# Nanobody mutations against UPF0102 protein EA412_04760

The target is UPF0102 protein EA412_04760, from Bacteroidota.

Target sequence: MSMENLEKGKKGEKLAKEYLLNKGYSIIAENWRSGRSEIDIIAKIENTLVFAEVKTRSTDYFGHPEESIGKQKKKMLQRGANNFLEDYAFEVEVRFDVISIIITNTQRKIYHIEDAFFMIEDDEGFRSVD

Starting nanobody, numbered sequentially: QVQLQESGGGLVQAGGSLRLSCAASGSNLRIIVADWDRQAPGKQRELVATINSEDITNYADSVKGRFTISRDNAKNTVYLQMNSLKPEDTAVYYCNALINTGGARLRFYWGQGTQVTVSS

Predicted starting complex, target first:
């Protein structure tokens, strides 16, 4: 990873955190790791525990941010969330979000997709998110 | 049963100070994240301050530099020190937290709120 890409990612994550705080979320953890899984932001809003993936892009060319997260990344996010929750028996609602940060020389835009995953794991035992 | 109980609210003149407390009753508790929210009449509830299990804090812009959130893990209590109070700080203040009970269960808890009124 280049230093330029690392710095852009850190800026995007900072903007996402500030955005969530301004929207009333509280931040539980940032860059949380368990095994090979990493979750960019773990947050809370009302009675919901939110696992957020932050994507930083240099172009606003496409308007479908949740479709740009591949199935492998979705699985890793769900495994990370399970690891976070398996240290505790949980009775909380869980939500997976995508926050897309667009940073160009002339603009910064934030797209927040709440409940971005609607996954049904036919044979693998993951809960579907309603 | 875990319950959150707020205290410390009241009437205070502008420029004054109050300290709110939020005590979690029960044994074998660990607070994962705790928030102070507030709601003024006719307005939406807003996050004021938050503290996580690593004592990392965040504040709403409207209270930065005036309010300080802290916690005492031995007492399972979260505090909000409110200095330089303004009439616009008038609201019901709510404590809420994500708490691990018994080392094994994770749940959200909400207090009932305490009124803070700042007169000019």
């Amino acid at each position: 990873m280049s230093m330029e890409n690392l710095e852009k990612g850190k800026k995007g994550e900072k903007l996402a955190k500030e955005y969530l705080l301004n929207k009333g979320y509280s931040i539980i953890a940032e860059n949380w790791r368990s095994g090979r899984s990493e979750i960019d932001i773990i947050a809370k809003i009302e009675n919901t525990l939110v696992f957020a993936e932050v994507k930083t892009r240099s172009t606003d060319y496409f308007g479908h941010p949740e479709e740009s997260i591949g199935k492998q990344k979705k699985k890793m996010l769900q495994r990370g969330a399970n690891n976070f929750l398996e240290d505790y028996a949980f009775e909380v609602e869980v939500r997976f979000d995508v926050i897309s940060i667009i940073i160009t020389n002339t603009q910064r835009k934030i797209y927040h997709i709440e409940d971005a995953f609607f996954m049904i794991e036919d044979d693998e035992g993951f809960r579907s998110v309603d | 049963q875990v319950q959150l109980q707020e205290s410390g609210g009241g009437l205070v003149q502008a420029g004054g100070s109050l300290r709110l407390s939020c005590a979690a009753s029960g044994s074998n508790l660990r607070i994962i994240v705790a928030d102070w929210d507030r709601q003024a009449p006719g307005k939406q509830r807003e996050l004021v301050a938050t503290i996580n299990s690593e004592d990392i804090t965040n504040y709403a812009d409207s209270v930065k530099g005036r309010f300080t959130i802290s916690r005492d893990n031995a007492k399972n209590t979260v505090y909000l020190q409110m200095n330089s109070l303004k009439p616009e700080d008038t609201a019901v203040y709510y404590c809420n937290a994500l708490i691990n009970t018994g080392g094994a269960r994770l749940r959200f808890y909400w207090g009932q709120g305490t009124q803070v009124t700042v007169s000019s």

All structures and binding effects here are computed estimates, plausible but unmeasured.

## Candidate 1

The nanobody mutations p.Thr50Ile/p.Asn96Met are predicted to weaken binding greatly. In CDR2, Thr50 rests against target Ser26, while CDR3's Asn96 hydrogen-bonds to target Lys44, a role methionine is poorly suited to. The candidate has no reliable pose, and the starting design remains the incumbent.

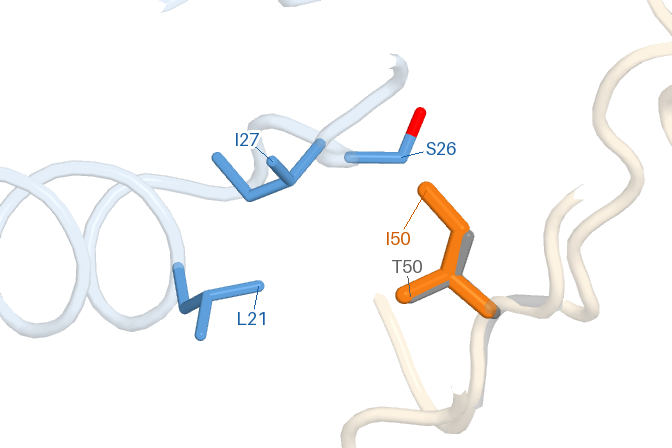
Mutation p.Thr50Ile, overlaid on the incumbent's pose near target Leu21, Ser26 and Ile27, with the old side chain gray, the new orange and target residues blue. Here and below, any dashes link polar atoms that lie close in one sampled model; the text follows the consensus of the predictions, so the two can differ.

## Candidate 2

With p.Asp35Gln/p.Asn58Val, predicted binding is severely impaired, so neither is kept. CDR1's Asp35 hydrogen-bonds to target Ser26 and forms a salt bridge with target Lys44; CDR2's Asn58 touches target Leu21. Losing the negative charge is a plausible cause, though the model cannot place this candidate confidently.

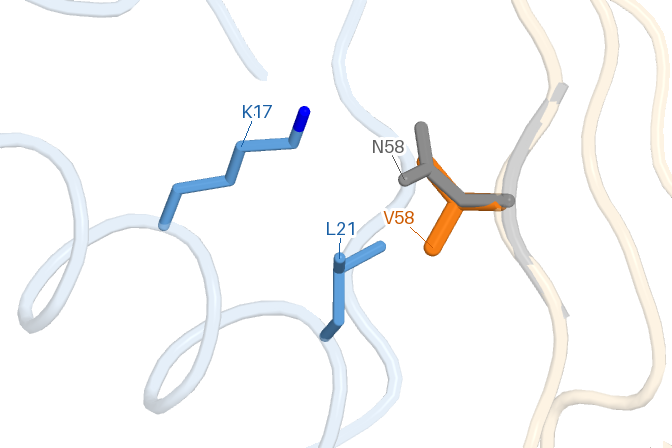
Mutation p.Asn58Val, overlaid on the incumbent's pose near target Lys17 and Leu21.

## Candidate 3

The pair p.Asn58Trp/p.Asn100Ile is predicted to improve binding and becomes the incumbent. Trp58 still meets target Leu21, and CDR3's Ile100 still meets target Tyr88, while nanobody Leu106 gains contact with target Phe90. Nonpolar side chains may suit these hydrophobic partners better than amides, but either mutation could be responsible.

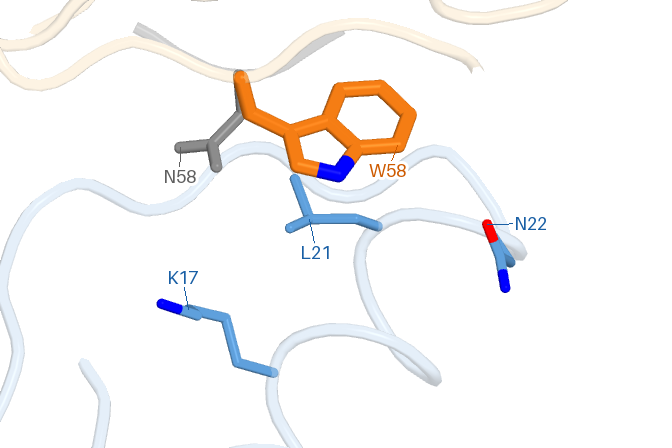
Mutation p.Asn58Trp beside target Lys17, Leu21 and Asn22.

## Candidate 4

Introducing p.Asn52Glu/p.Ala104Pro is predicted to be highly damaging, and the incumbent stands. CDR2's Asn52 hydrogen-bonds to the backbone of target Ile28, and CDR3's Ala104 pairs backbone to backbone with target Ala89. Glutamate lacks asparagine's side-chain donor, and proline has no backbone NH, so either could explain why no dependable pose emerges.

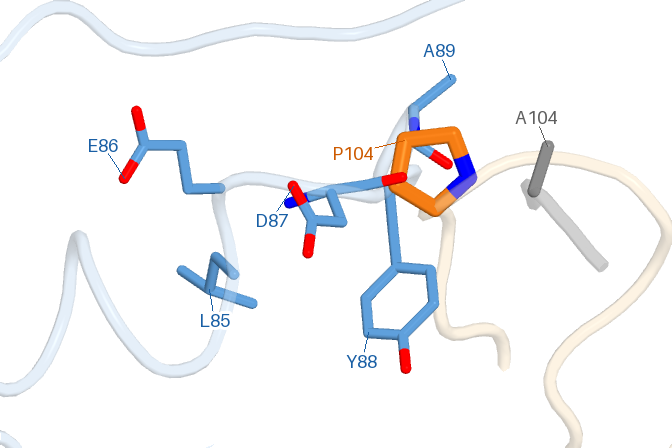
Mutation p.Ala104Pro, overlaid on the incumbent's pose near target Leu85 through Ala89.

## Candidate 5

For p.Thr50Gln/p.Asn52Trp, the prediction is much weaker binding, and both are discarded. The original small CDR2 residues lie against the target strand at Ser26 and Ile28. Larger ones may crowd it, although the candidate's placement is too uncertain to show this.

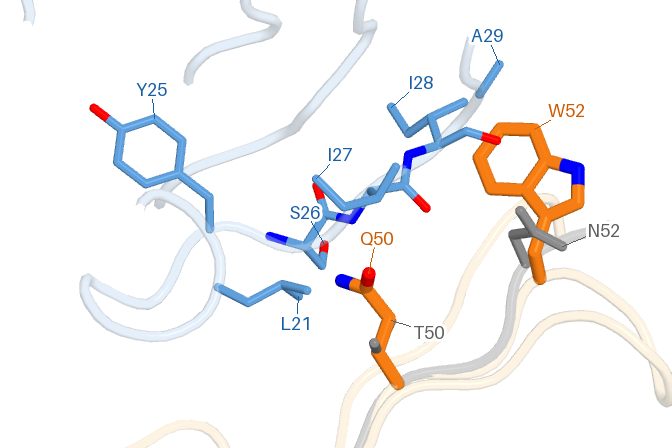
Mutations p.Thr50Gln/p.Asn52Trp, overlaid on the incumbent's pose near target Leu21 and Tyr25 through Ala29.

## Candidate 6

Together, p.Asp35Leu/p.Asn52His are predicted to impair binding sharply, leaving the incumbent in place. Leucine cannot reproduce Asp35's polar bonds to target Ser26 and Lys44, and histidine may miss the geometry of Asn52's bond to target Ile28. No trustworthy pose is found.

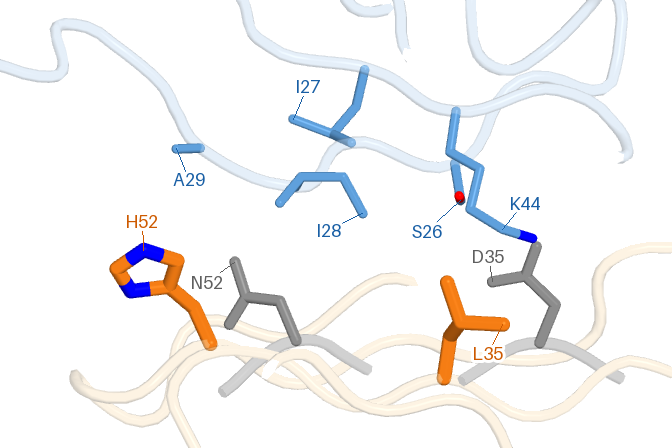
Mutations p.Asp35Leu/p.Asn52His near target Ser26 through Ala29 and Lys44.

## Candidate 7

The CDR1 mutations p.Val33Asn/p.Asp35Thr are expected to weaken binding drastically and are dropped. Val33 nestles against target Ile28 and Lys44. Making it polar while neutralizing Asp35 probably undermines both nonpolar and charged contacts around that lysine, though the resulting pose is unresolved.

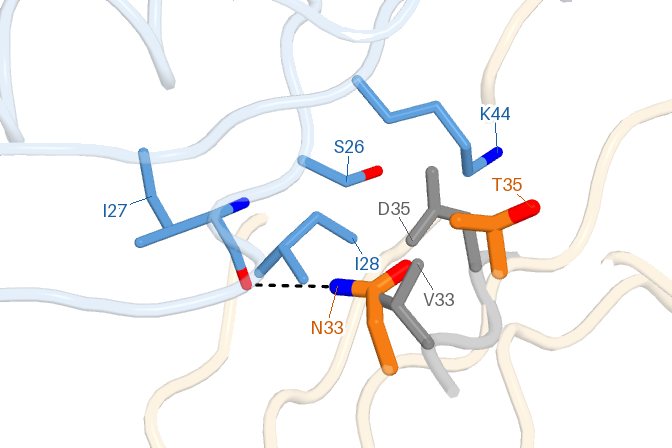
Mutations p.Val33Asn/p.Asp35Thr near target Ser26, Ile27, Ile28 and Lys44.

## Candidate 8

Combining p.Trp58Asp/p.Leu106Tyr is predicted to be very damaging, so the incumbent stays. Asp58 keeps touching target Leu21 and adds a salt bridge to target Lys17. Tyr106 reaches target Leu85 and hydrogen-bonds to the Phe84 backbone, but gives up Leu106's contacts with target Tyr88 and Phe90.

Nanobody positions 104 and 106 both lose their backbone bonds to target Ala89, and nanobody Arg30 loses its bond to target Tyr88. The bulkier tyrosine may displace CDR3, at a cost the new contacts cannot repay.

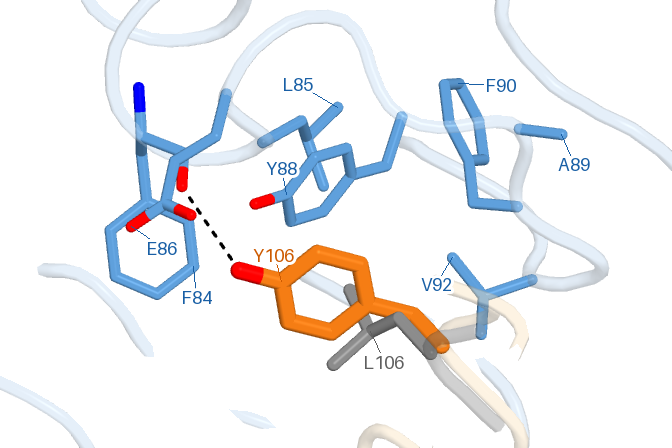
Mutation p.Leu106Tyr among target Phe84, Leu85, Tyr88, Ala89, Phe90 and Val92.

## Candidate 9

The mutations p.Ile32Leu/p.Leu98Phe are predicted to strengthen binding, giving a new incumbent. CDR1's position 32 merely trades a glancing contact with target Ile28 for one with Phe84. In CDR3, Leu98 only grazes the target, whereas Phe98 fits against its Ile28, Lys44, Asn47, Thr48, Leu49 and Val92, apparently filling a hollow.

Nanobody Asn52 also gains a bond to the target Ile27 backbone, while nanobody Phe108 shifts from target Thr48 and Val92 toward Glu46.

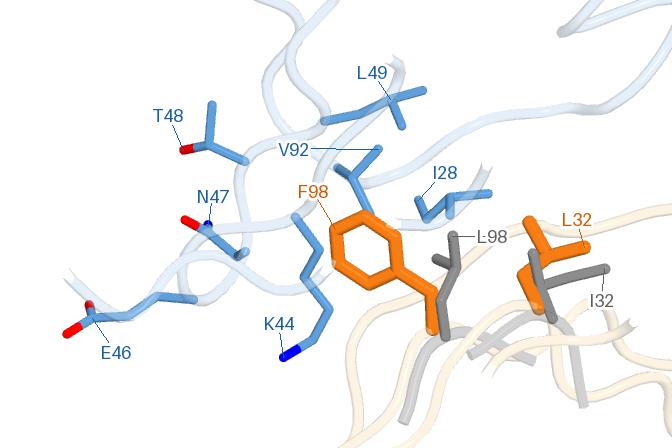
Mutations p.Ile32Leu/p.Leu98Phe, with target Ile28, Lys44, Glu46 through Leu49, and Val92.

## Candidate 10

Reverting two positions with p.Trp58Asn/p.Phe98Leu is predicted to weaken binding, and the incumbent is retained. Asn58 still touches target Leu21, but Leu98 only brushes target Ile28, Leu49 and Val92, and nanobody Asn52 loses its bond to target Ile27. This fits a role for the ring at 98 without isolating it.

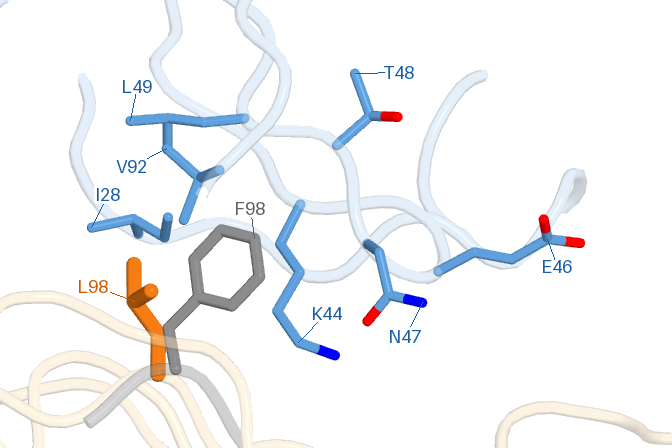
Mutation p.Phe98Leu, with target Ile28, Lys44, Glu46 through Leu49, and Val92.

## Candidate 11

With p.Asp35Ala/p.Phe108Leu, binding is predicted to be heavily impaired; neither carries forward. Alanine cannot make Asp35's bonds to target Ser26 and Lys44, and leucine replaces a CDR3 ring lying against target Lys44, Glu46 and Asn47. Without a credible pose, their effects are hard to separate.

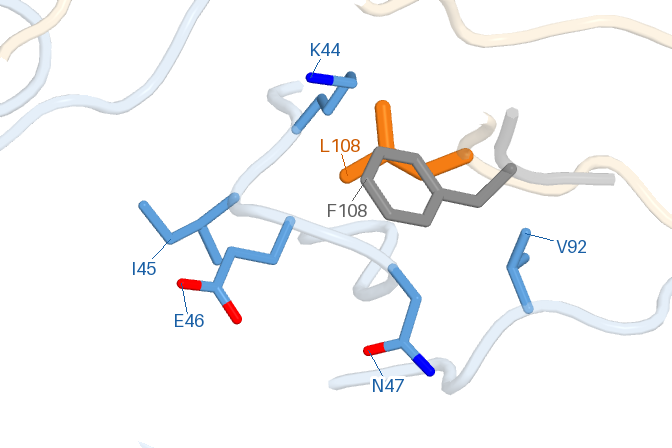
Mutation p.Phe108Leu, overlaid on the incumbent's pose near target Lys44 through Asn47 and Val92.

## Candidate 12

The pair p.Asp35His/p.Phe108Tyr is predicted to be severely damaging and is set aside. Again the binding position is uncertain. Tyrosine preserves the ring at 108, so suspicion falls mainly on histidine, which offers target Lys44 no negative charge.

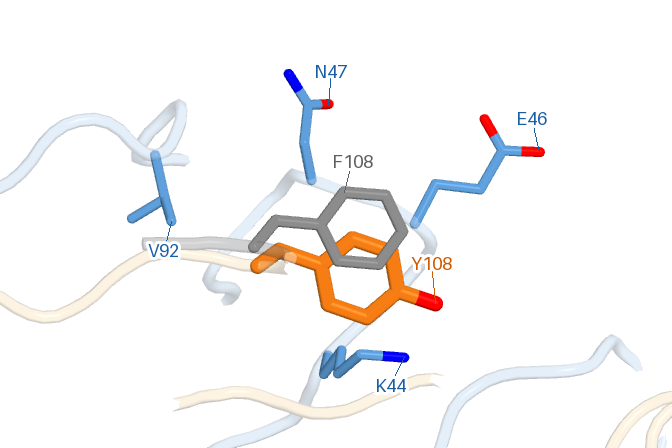
Mutation p.Phe108Tyr, overlaid on the incumbent's pose near target Lys44, Glu46, Asn47 and Val92.

## Candidate 13

Making p.Asn28Ile/p.Phe108Asn is predicted to be advantageous, and this candidate becomes the incumbent. CDR1's position 28 has no consistent target contact before or after. Asn108 gives up the ring's contact with target Lys44, stays against Asn47 and hydrogen-bonds to the Glu46 backbone.

Nanobody framework Arg45 gains a salt bridge to target Glu46, and nanobody Leu32 settles against target Phe84. A small amide may suit this polar loop, though an indirect contribution from Ile28 on the nanobody remains possible.

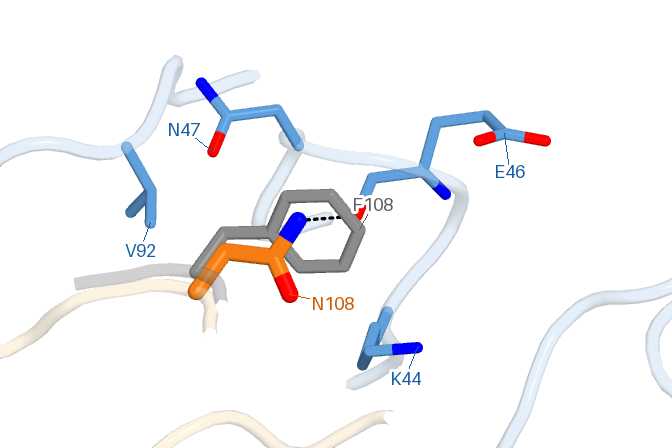
Mutation p.Phe108Asn beside target Lys44, Glu46, Asn47 and Val92.

## Candidate 14

The mutations p.Trp58Asn/p.Arg105Lys are predicted to be tolerated, with binding essentially unchanged, so the incumbent stays. Asn58 still touches target Leu21, and CDR3's Lys105 preserves arginine's contact with target Ala89 and salt bridge to Glu91. Unless the effects cancel, Trp58 matters little here, pointing toward position 98 as the cause of candidate 10's decline.

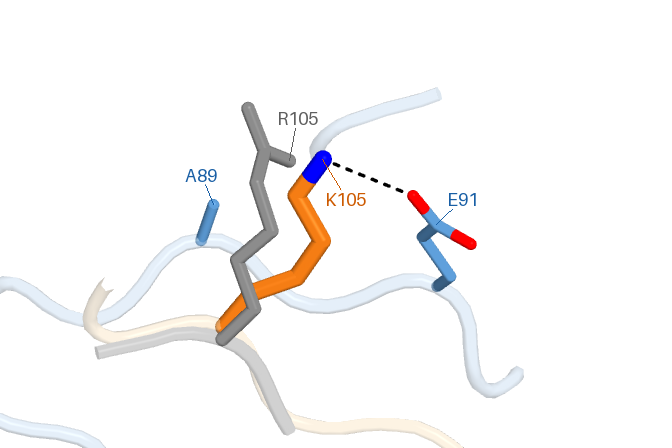
Mutation p.Arg105Lys beside target Ala89 and Glu91.

## Candidate 15

In CDR1, p.Arg30Ser/p.Asp35Asn is predicted to weaken binding greatly and is not kept. Arg30 now only skims target Tyr88. Asparagine preserves Asp35's shape but not its charge, so the lack of a reliable pose suggests that the salt bridge to target Lys44 matters.

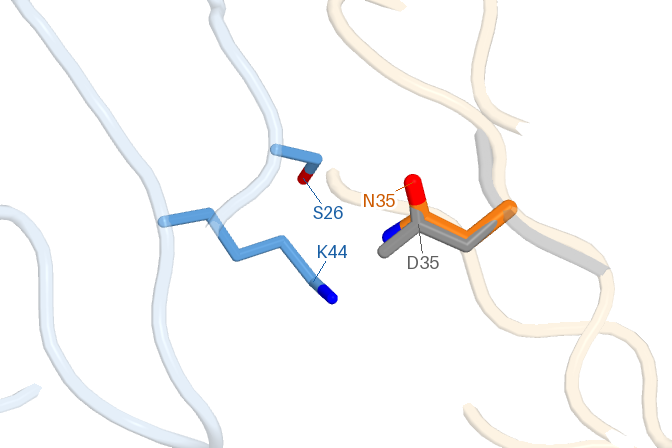
Mutation p.Asp35Asn, overlaid on the incumbent's pose near target Ser26 and Lys44.

## What the predictions favor

Candidate 13 is the best overall. It carries p.Asn28Ile/p.Ile32Leu/p.Asn58Trp/p.Leu98Phe/p.Asn100Ile/p.Phe108Asn and is predicted to bind far better than the starting design, with a confidently modelled interface.

Final nanobody: QVQLQESGGGLVQAGGSLRLSCAASGSILRILVADWDRQAPGKQRELVATINSEDITWYADSVKGRFTISRDNAKNTVYLQMNSLKPEDTAVYYCNAFIITGGARLRNYWGQGTQVTVSS

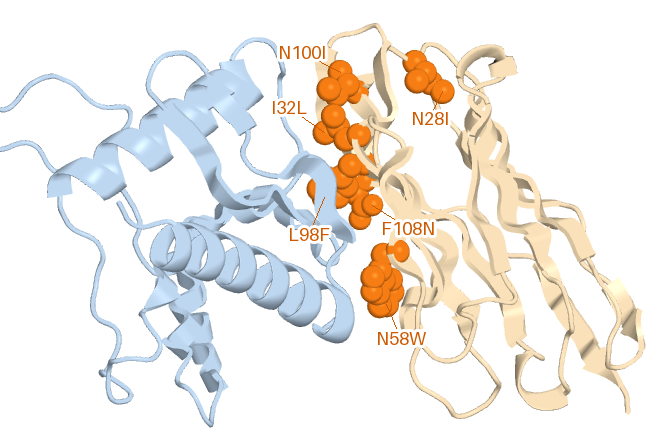
The final complex, with the target pale blue, the nanobody pale orange and mutated side chains as orange spheres.

The predictions favor a nanobody with Asp35 facing target Ser26 and Lys44, supported by Val33 and Asn96. Every replacement of Asp35 is predicted to be highly damaging, although each comes with a second mutation. Nearby, they favor an aromatic ring at 98 between target Ile28, Leu49 and Val92, and compact Thr50 and Asn52 along the target's Ser26–Ile28 strand.

In CDR3, the favored pattern is nonpolar Ile100 against target Tyr88, backbone pairing from Ala104 and Leu106 to target Ala89 and Glu91, positive charges at 105 and 107 for Glu91, and a small hydrogen-bonding residue at 108 for the target Glu46 backbone. Position 58 appears to accept either tryptophan or asparagine.

On this evidence from paired mutations, avoid neutralizing position 35, enlarging 50 or 52, shrinking 98, or risking CDR3's backbone pairing with proline at 104 or tyrosine at 106.